The target is the tail protein of Deferrisoma camini.

Target sequence: MPDFKELGDITVQPGDLTVPYTFGLPACSSAIANDGSIPYGTTISSVVVTAEKADGTVATGLVASSSVASNVVTVNLTYPSTGDGTYHLEFVCTLNTGAKIEFDFNRVKVRDR

Starting nanobody, numbered sequentially along the chain: QVQLVESGGGSVQAGGSLRLSCVASGDIFSIRTMGWFRQAPGKEREGVAALNTRGGSTYYADSVKGRFTVSLDNAKNTVYLQMNSLKPEDTALYYCAATKLKLIGPILPELFSYWGQGTQVTVSA

In silico complex, binder last:
């Protein structure tokens, strides 16, 4: 399960400036392929990060922007127009081979005060 | 380690149906995507259909969409490929495959870690 074990919860509050968060993806770490990692020598060409609320309803405005370099995704988060709640981030990564894989981070806590 | 064993291949007339089965055993709880590939003589191995084992997306090649259905029986750790309205061009060696990666859209052989031995499907005109 590629869910960023070392990160604690992310908290977003009203009035916060857009804040960058970095996510190390479990990719390109080994020539021995059985650990669920992306095949050795494969790079992540791009990422699309989207959000939804934990209950599956629409999320708007949480993800301001995203980028990837060297298997590290940077996501700029801001207070979403859909308000407080727990939000799930979905990372859709395109590999240099053209294949697409998904990773999730489900611990974004958006709170008013 | 994960072991995959296919069954259900055979010969059938065009327009007929077959159902392939793939039983998974071993360290199966780490598997996120299971699917079917096929390889006809002189051709590259191609992705046919796949599903995510814990819900999510399914994938079908355009050539089989509407005719083939992939499904999973979690209680039996078995993935199925129901093949209806079979055509001679469906003739191939069919492989079950599995990976720990959650894949989206078309599947590529290099992303799969575990493979079955293959089961032959032959469709006569």
């Amino acid at each position: 399960m590629p869910d960023f074990k070392e990160l604690g919860d992310i908290t977003v509050q009203p009035g916060d400036l857009t804040v960058p968060y970095t996510f190390g993806l479990p990719a390109c770490s080994s020539a021995i392929a059985n650990d669920g990692s992306i095949p050795y020598g494969t790079t992540i060409s791009s990422v699309v990060v989207t959000a939804e609320k934990a209950d599956g309803t629409v999320a708007t405005g949480l993800v301001a922007s995203s980028s990837v370099a060297s298997n590290v995704v940077t996501v700029n988060l801001t207070y979403p127009s859909t308000g407080d709640g727990t939000y799930h981030l979905e990372f859709v990564c395109t590999l240099n081979t053209g294949a697409k894989i998904e990773f999730d981070f489900n611990r974004v806590k958006v709170r008013d005060r | 380690q994960v072991q995959l064993v296919e069954s259900g291949g055979g010969s059938v007339q065009a327009g007929g149906s077959l159902r392939l089965s793939c039983v998974a055993s071993g360290d199966i709880f780490s598997i996120r995507t299971m699917g079917w590939f096929r390889q006809a003589p002189g051709k590259e191995r191609e992705g046919v259909a796949a599903l995510n084992t814990r819900g999510g997306s399914t994938y079908y090649a355009d050539s089989v969409k509407g005719r083939f259905t992939v499904s999973l029986d979690n209680a039996k750790n078995t993935v199925y490929l129901q093949m209806n309205s079979l055509k001679p061009e469906d003739t191939a060696l069919y492989y079950c495959a599995a990976t720990k990666l959650k894949l989206i859209g078309p599947i590529l052989p290099e992303l799969f870690s575990y493979w079955g031995q293959g089961t032959q499907v032959t469709v006569s005109a």

All structures and binding changes here are computed predictions, not measurements.

The first design is I104F+S113W. In the binder's CDR3, Ile104 lies against target Val92 and Glu102 and makes a backbone hydrogen bond with target Lys100, while Ser113 grazes target Ala33 and Asn34. The variant shows a predicted loss in affinity. It has no reliable pose, so either bulky ring could be responsible. The starting nanobody remains the template.

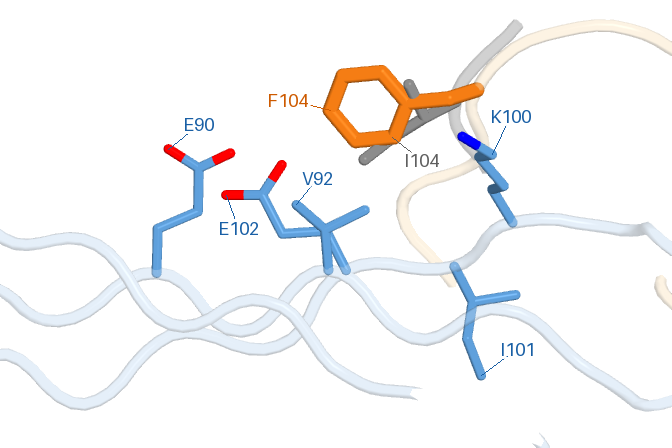
I104F near target Val92, Lys100 and Glu102, with the old side chain gray, the new one orange and target residues blue, as in every close-up. In every panel, a dashed line is a polar contact in that particular model; some don't hold up in repeat predictions, and the text doesn't count them.

I104F+L108E pairs the same phenylalanine with a change at CDR3 Leu108, which brushes target Thr97 and Ala99. Modelling suggests much poorer binding. Again the complex is too uncertain to interpret, and neither mutation is kept.

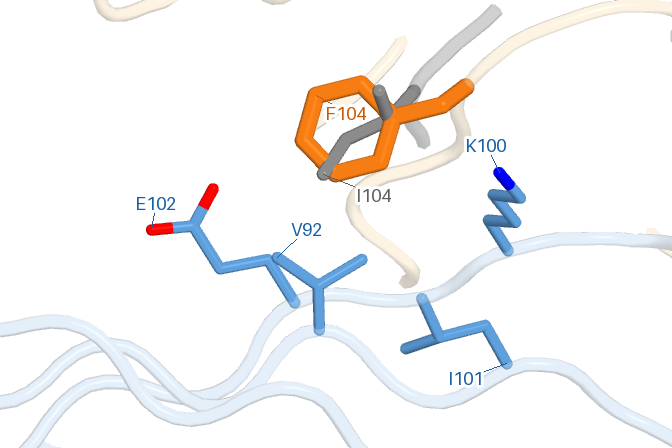
I104F with target Val92, Lys100, Ile101 and Glu102.

L101P+I104F changes Ile104 along with CDR3 Leu101, which skims the target loop from Gly36 to Ile38. With these mutations, engagement is expected to be severely impaired, so the template stays. No dependable pose emerges, though proline could plausibly distort the backbone just where CDR3 meets a target strand.

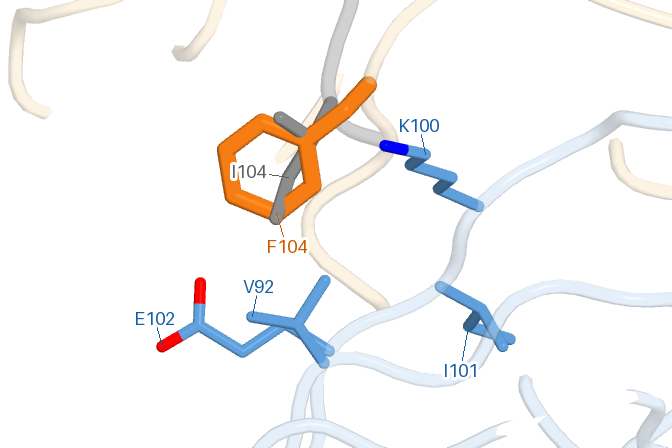
I104F beside target Val92 and Lys100 to Glu102.

I104L+S113T makes conservative changes at the binder's strand contact, Ile104, and its light contact, Ser113. Predicted affinity is about the same. Leu104 keeps the backbone bond and lies against target Val92, Lys100 and Glu102, while Thr113 bonds to the backbone of target Ala33 and meets Asn34. Similar side chains seem to fit without adding much, and the template is unchanged.

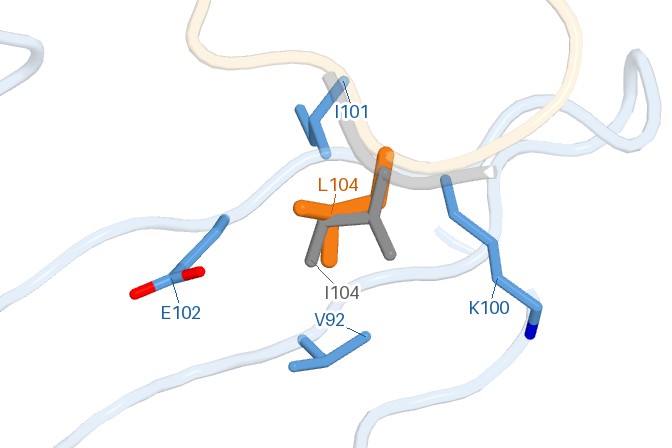
I104L among target Val92, Lys100, Ile101 and Glu102.

R32K+L108A alters CDR1 Arg32, which has no persistent target contact, and binder Leu108, at the fringe of target Thr97 and Ala99. The calculation suggests better binding, and this becomes the template. Neither new residue holds a contact, and binder Leu101 takes over from binder Lys100 against target Gly36. The contacts do not clearly explain the gain.

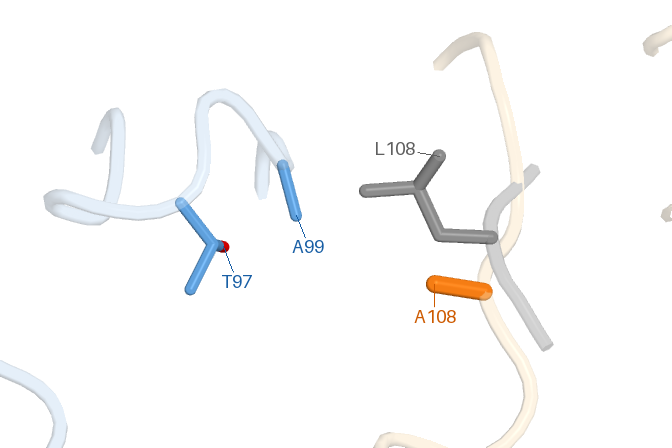
L108A near target Thr97 and Ala99.

In L101S+S113T, the binder gives up Leu101, now resting on target Gly36 and Ile101, and Ser113, now hydrogen-bonded to target Asn34. Engagement will likely be impaired. Ser101 only grazes target Ser37, and Thr113 touches Asn34 without the bond. Since S113T was tolerated alongside I104L, lost hydrophobic contact at 101 is the likelier cause. Both are discarded.

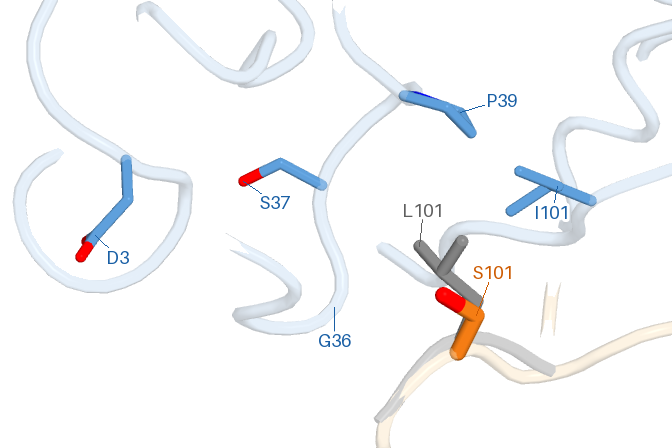
L101S with target Gly36, Ser37, Pro39 and Ile101.

L101M+L111Y replaces two CDR3 leucines: Leu101, against target Gly36 and Ile101, and Leu111, against target Pro39. The result is a predicted gain in affinity. Met101 keeps those contacts and also reaches Pro39, while Tyr111 covers target Pro39 and Ala99 and hydrogen-bonds to Thr97. Binder Ser113 sits less closely against target Asn34. Fuller burial of the proline and the added bond probably help, though the two mutations cannot be separated. This is the new template.

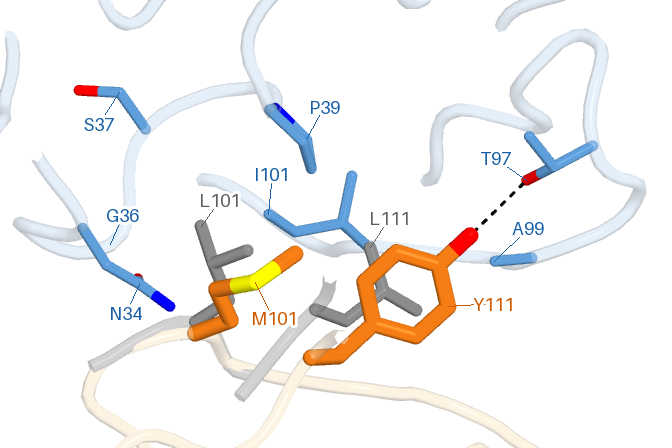
L101M+L111Y around target Gly36, Pro39, Thr97, Ala99 and Ile101.

I104F+F112Y changes binder Ile104, now against target Lys100 and Glu102, and CDR3 Phe112, which makes no lasting target contact. The prediction is much poorer binding, and the design is dropped. Its pose is unreliable, as with every Phe104 variant so far, which hints that the ring does not fit beside the target strand.

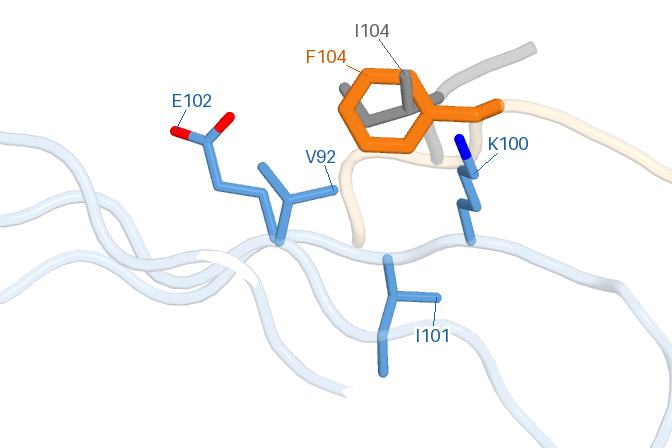
I104F next to target Val92, Lys100, Ile101 and Glu102.

K102S+I104L changes both CDR3 residues that pair with the target backbone. Binder Lys102 bonds to the main chain of target Glu102 and forms salt bridges with Glu102 and Asp104; binder Ile104 bonds to target Lys100. Engagement is expected to weaken. Both backbone bonds survive, Ser102 adds a hydrogen bond to Glu102, and binder Arg54 takes up the salt bridges. That apparently fails to replace a lysine at this acidic patch, and the template stands.

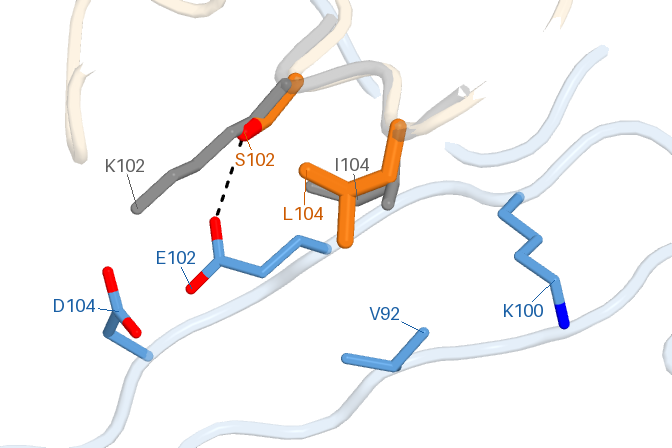
K102S+I104L with target Val92, Lys100, Glu102 and Asp104.

K32T+Y111L replaces binder Lys32, which now touches target Met1, and binder Tyr111, which spans target Pro39, Ala99 and Thr97. A large loss in affinity is predicted. Thr32 still touches Met1, but Leu111 retains only Ala99, and binder Ile104 shifts from target Lys100 toward Val92. Losing the tyrosine's ring and hydroxyl probably matters, although the lost charge at 32 may too. Neither mutation is retained.

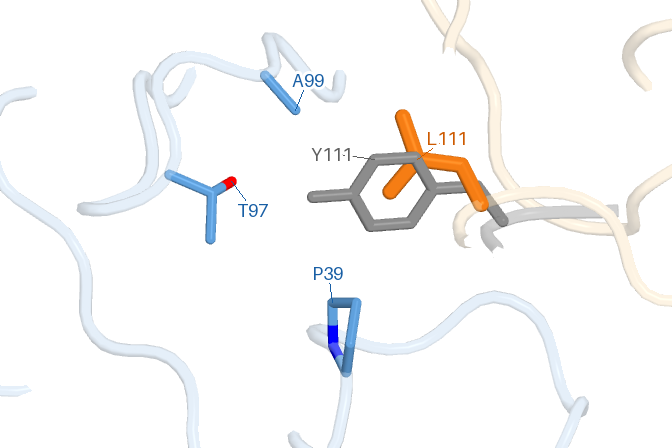
Y111L with target Pro39, Thr97 and Ala99.

K100I+I104F changes CDR3 Lys100, lying against target Asp35, together with the strand contact Ile104. Modelling points to far poorer binding, leaving the template in place. There is no credible pose, and the presence of Phe104 prevents any judgment of isoleucine at 100.

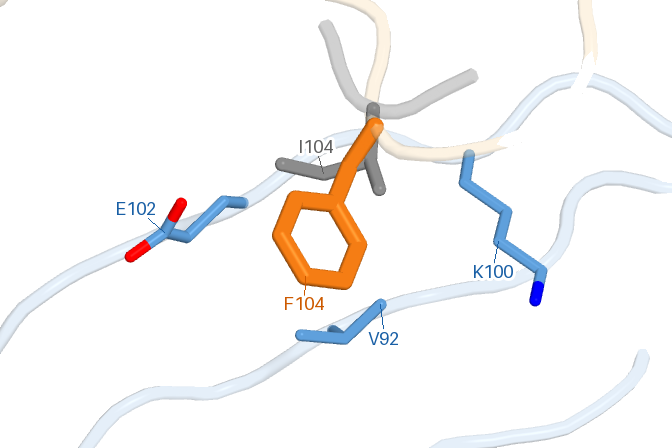
I104F alongside target Val92, Lys100 and Glu102.

T99G+Y111R replaces CDR3 Thr99, just in reach of target Asn34, and binder Tyr111, over target Pro39 and Ala99. Engagement will likely be badly impaired. The binder cannot be placed with confidence; glycine may loosen the loop, and arginine would bring charge to a largely nonpolar patch. The design is set aside.

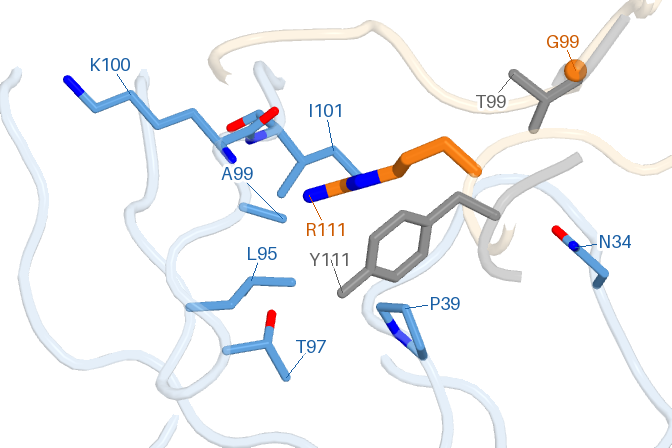
T99G+Y111R laid onto the template's pose, near target Asn34, Pro39, Thr97 and Ala99.

T99S+I104F trims binder Thr99, at the edge of target Asn34, and enlarges binder Ile104, against target Lys100 and Glu102. Predicted affinity falls sharply, and the template holds. The pose is uncertain even with this mild partner mutation, adding to the suspicion of Phe104.

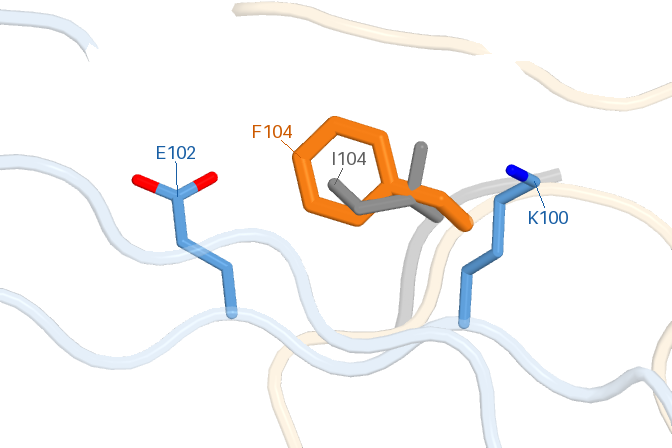
I104F with target Lys100 and Glu102.

L103Y+Y111K alters CDR3 Leu103, which brushes target Lys100, and binder Tyr111, which bonds to target Thr97 and covers Pro39 and Ala99. The calculation suggests much weaker binding, with no trustworthy pose. As with arginine, charge at 111 may be unwelcome, but Tyr103 could also contribute. Neither is carried forward.

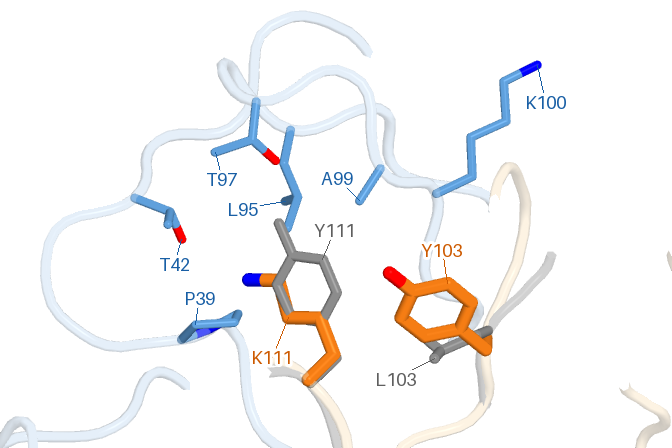
L103Y+Y111K laid onto the template's pose, near target Pro39, Thr97, Ala99 and Lys100.

I104L+S113R changes binder Ile104 on the target strand and binder Ser113, hydrogen-bonded to target Asn34. Engagement is expected to suffer greatly. Leu104 keeps its backbone bond, Arg113 touches target Ile32 and Asn34 and bonds to the Ile32 backbone, and binder Leu103 meets target Ile101. These plausible contacts do not explain the loss, although the earlier tolerance of Leu104 casts suspicion on the arginine. The template is unchanged.

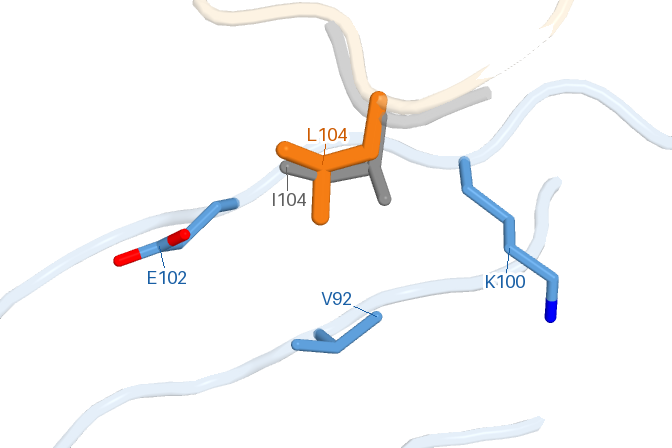
I104L against target Val92, Lys100 and Glu102.

M101P+K102G replaces binder Met101, against target Gly36, Pro39 and Ile101, and binder Lys102, which bridges target Glu102 and Asp104. The variant has a large predicted loss in affinity and is dropped. No pose is convincing. Proline and glycine both favor strands poorly, and here they also remove hydrophobic reach and a positive charge.

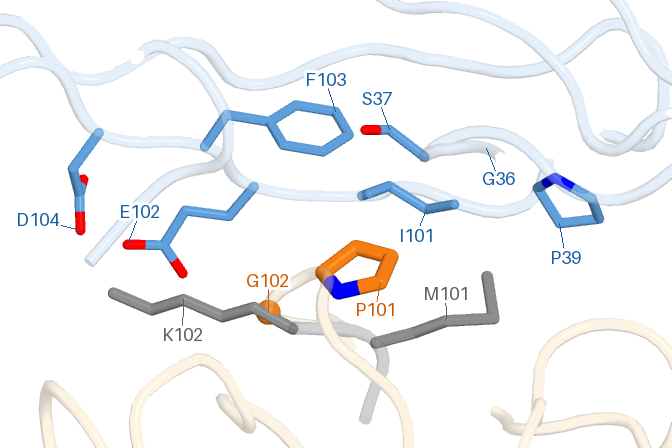
M101P+K102G with target Gly36, Pro39, Ile101, Glu102 and Asp104.

K32W+K100Q exchanges two binder lysines, Lys32 against target Met1 and Lys100 against target Asp35. Modelling indicates much poorer binding. Trp32 finds no stable contact, Gln100 stays by Asp35, and binder Ile104 slips from target Lys100 and Glu102 toward Val92. Removing two positive charges facing an acidic surface may be the cost. The template keeps both lysines.

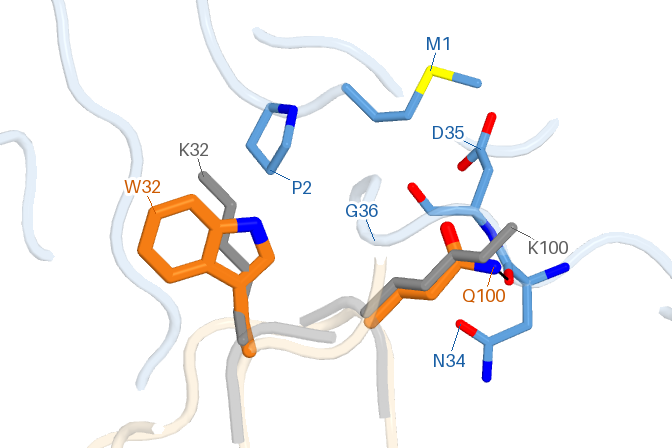
K32W+K100Q near target Met1, Pro2, Asn34 and Asp35.

M101Y+I104V enlarges binder Met101, against target Gly36, Pro39 and Ile101, and shortens binder Ile104, against target Lys100 and Glu102. Engagement will likely be enhanced, and this becomes the template. Tyr101 lies against target Ile38, Pro39 and Ile101, while Val104 keeps its backbone bond and side-chain contact with target Lys100. Binder Lys32 gains a salt bridge to target Asp3, and binder Lys100 moves from target Asp35 to hydrogen-bond with Asn34. The ring may fill the hydrophobic patch better while compact valine suits the strand, but neither is tested alone.

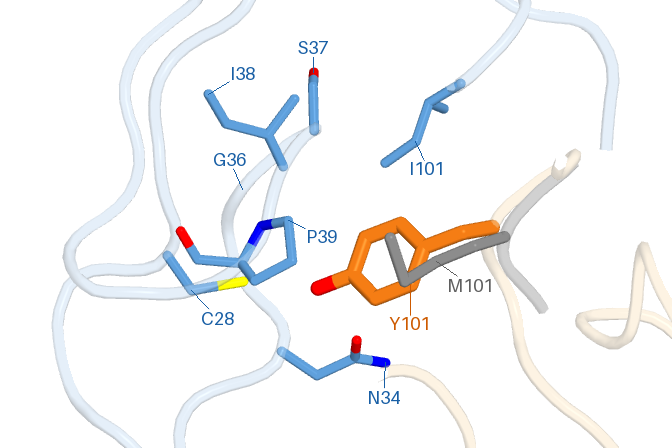
M101Y among target Gly36, Ile38, Pro39 and Ile101.

Y101L+K102R replaces binder Tyr101, on target Ile38, Pro39 and Ile101, and binder Lys102, salt-bridged to target Glu102 and Asp104. Predicted affinity drops steeply, so the template stays. Leu101 touches target Gly36 in place of Ile38, and Arg102 holds Glu102 but loses Asp104. The binder's Lys32 and Lys100 also lose their bonds to target Asp3 and Asn34. The polar network seems to depend on the tyrosine, the lysine or both.

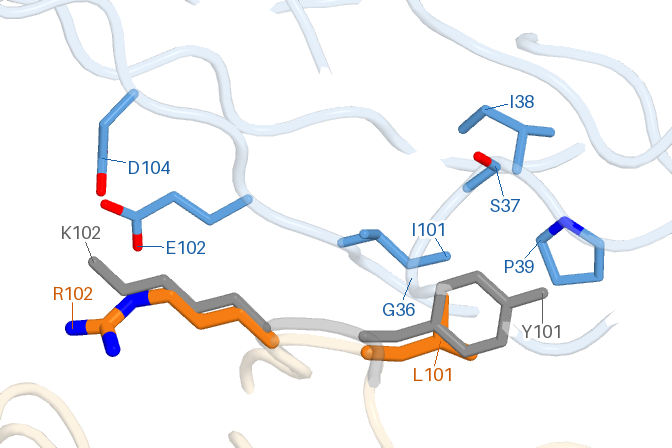
Y101L+K102R with target Ile38, Pro39, Ile101, Glu102 and Asp104.

The best design overall carries R32K+L101Y+I104V+L108A+L111Y. It has a confidently modelled interface and is predicted to bind far better than the starting nanobody.

Final sequence: QVQLVESGGGSVQAGGSLRLSCVASGDIFSIKTMGWFRQAPGKEREGVAALNTRGGSTYYADSVKGRFTVSLDNAKNTVYLQMNSLKPEDTALYYCAATKYKLVGPIAPEYFSYWGQGTQVTVSA

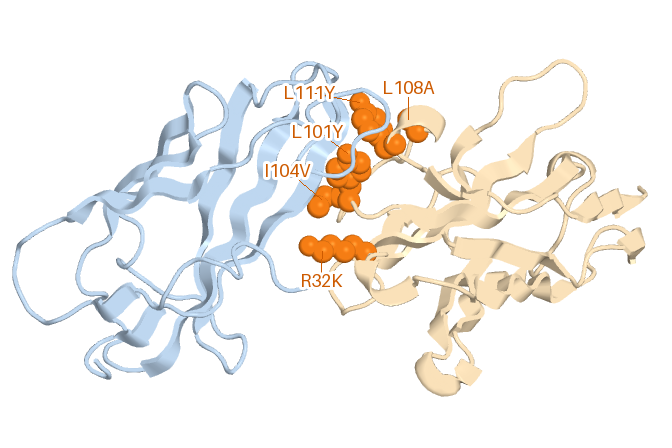
The final complex, with the target pale blue, the binder pale orange and side chains that differ from the start as orange spheres.

The predictions favor a CDR3 that pairs with the target strand, through backbone bonds from binder positions 102 and 104 to target Glu102 and Lys100, with binder Leu103 against target Ile101. Position 104 suits a compact aliphatic residue such as valine. Tyrosines at binder positions 101 and 111 share target Pro39, the first also covering Ile38 and Ile101, the second covering Ala99 and bonding to Thr97. Lysines supply the polar contacts: binder 102 to target Glu102 and Asp104, binder 32 to target Asp3, and binder 100 to target Asn34 and the Gly36 backbone.

The predictions disfavor phenylalanine at binder position 104, proline or serine at 101, positive charge at 111, bulky residues at 113, and replacing the lysines at 32, 100 or 102. Every design changes two residues at once, so these preferences are inferences, with the repeated result for Phe104 the best supported.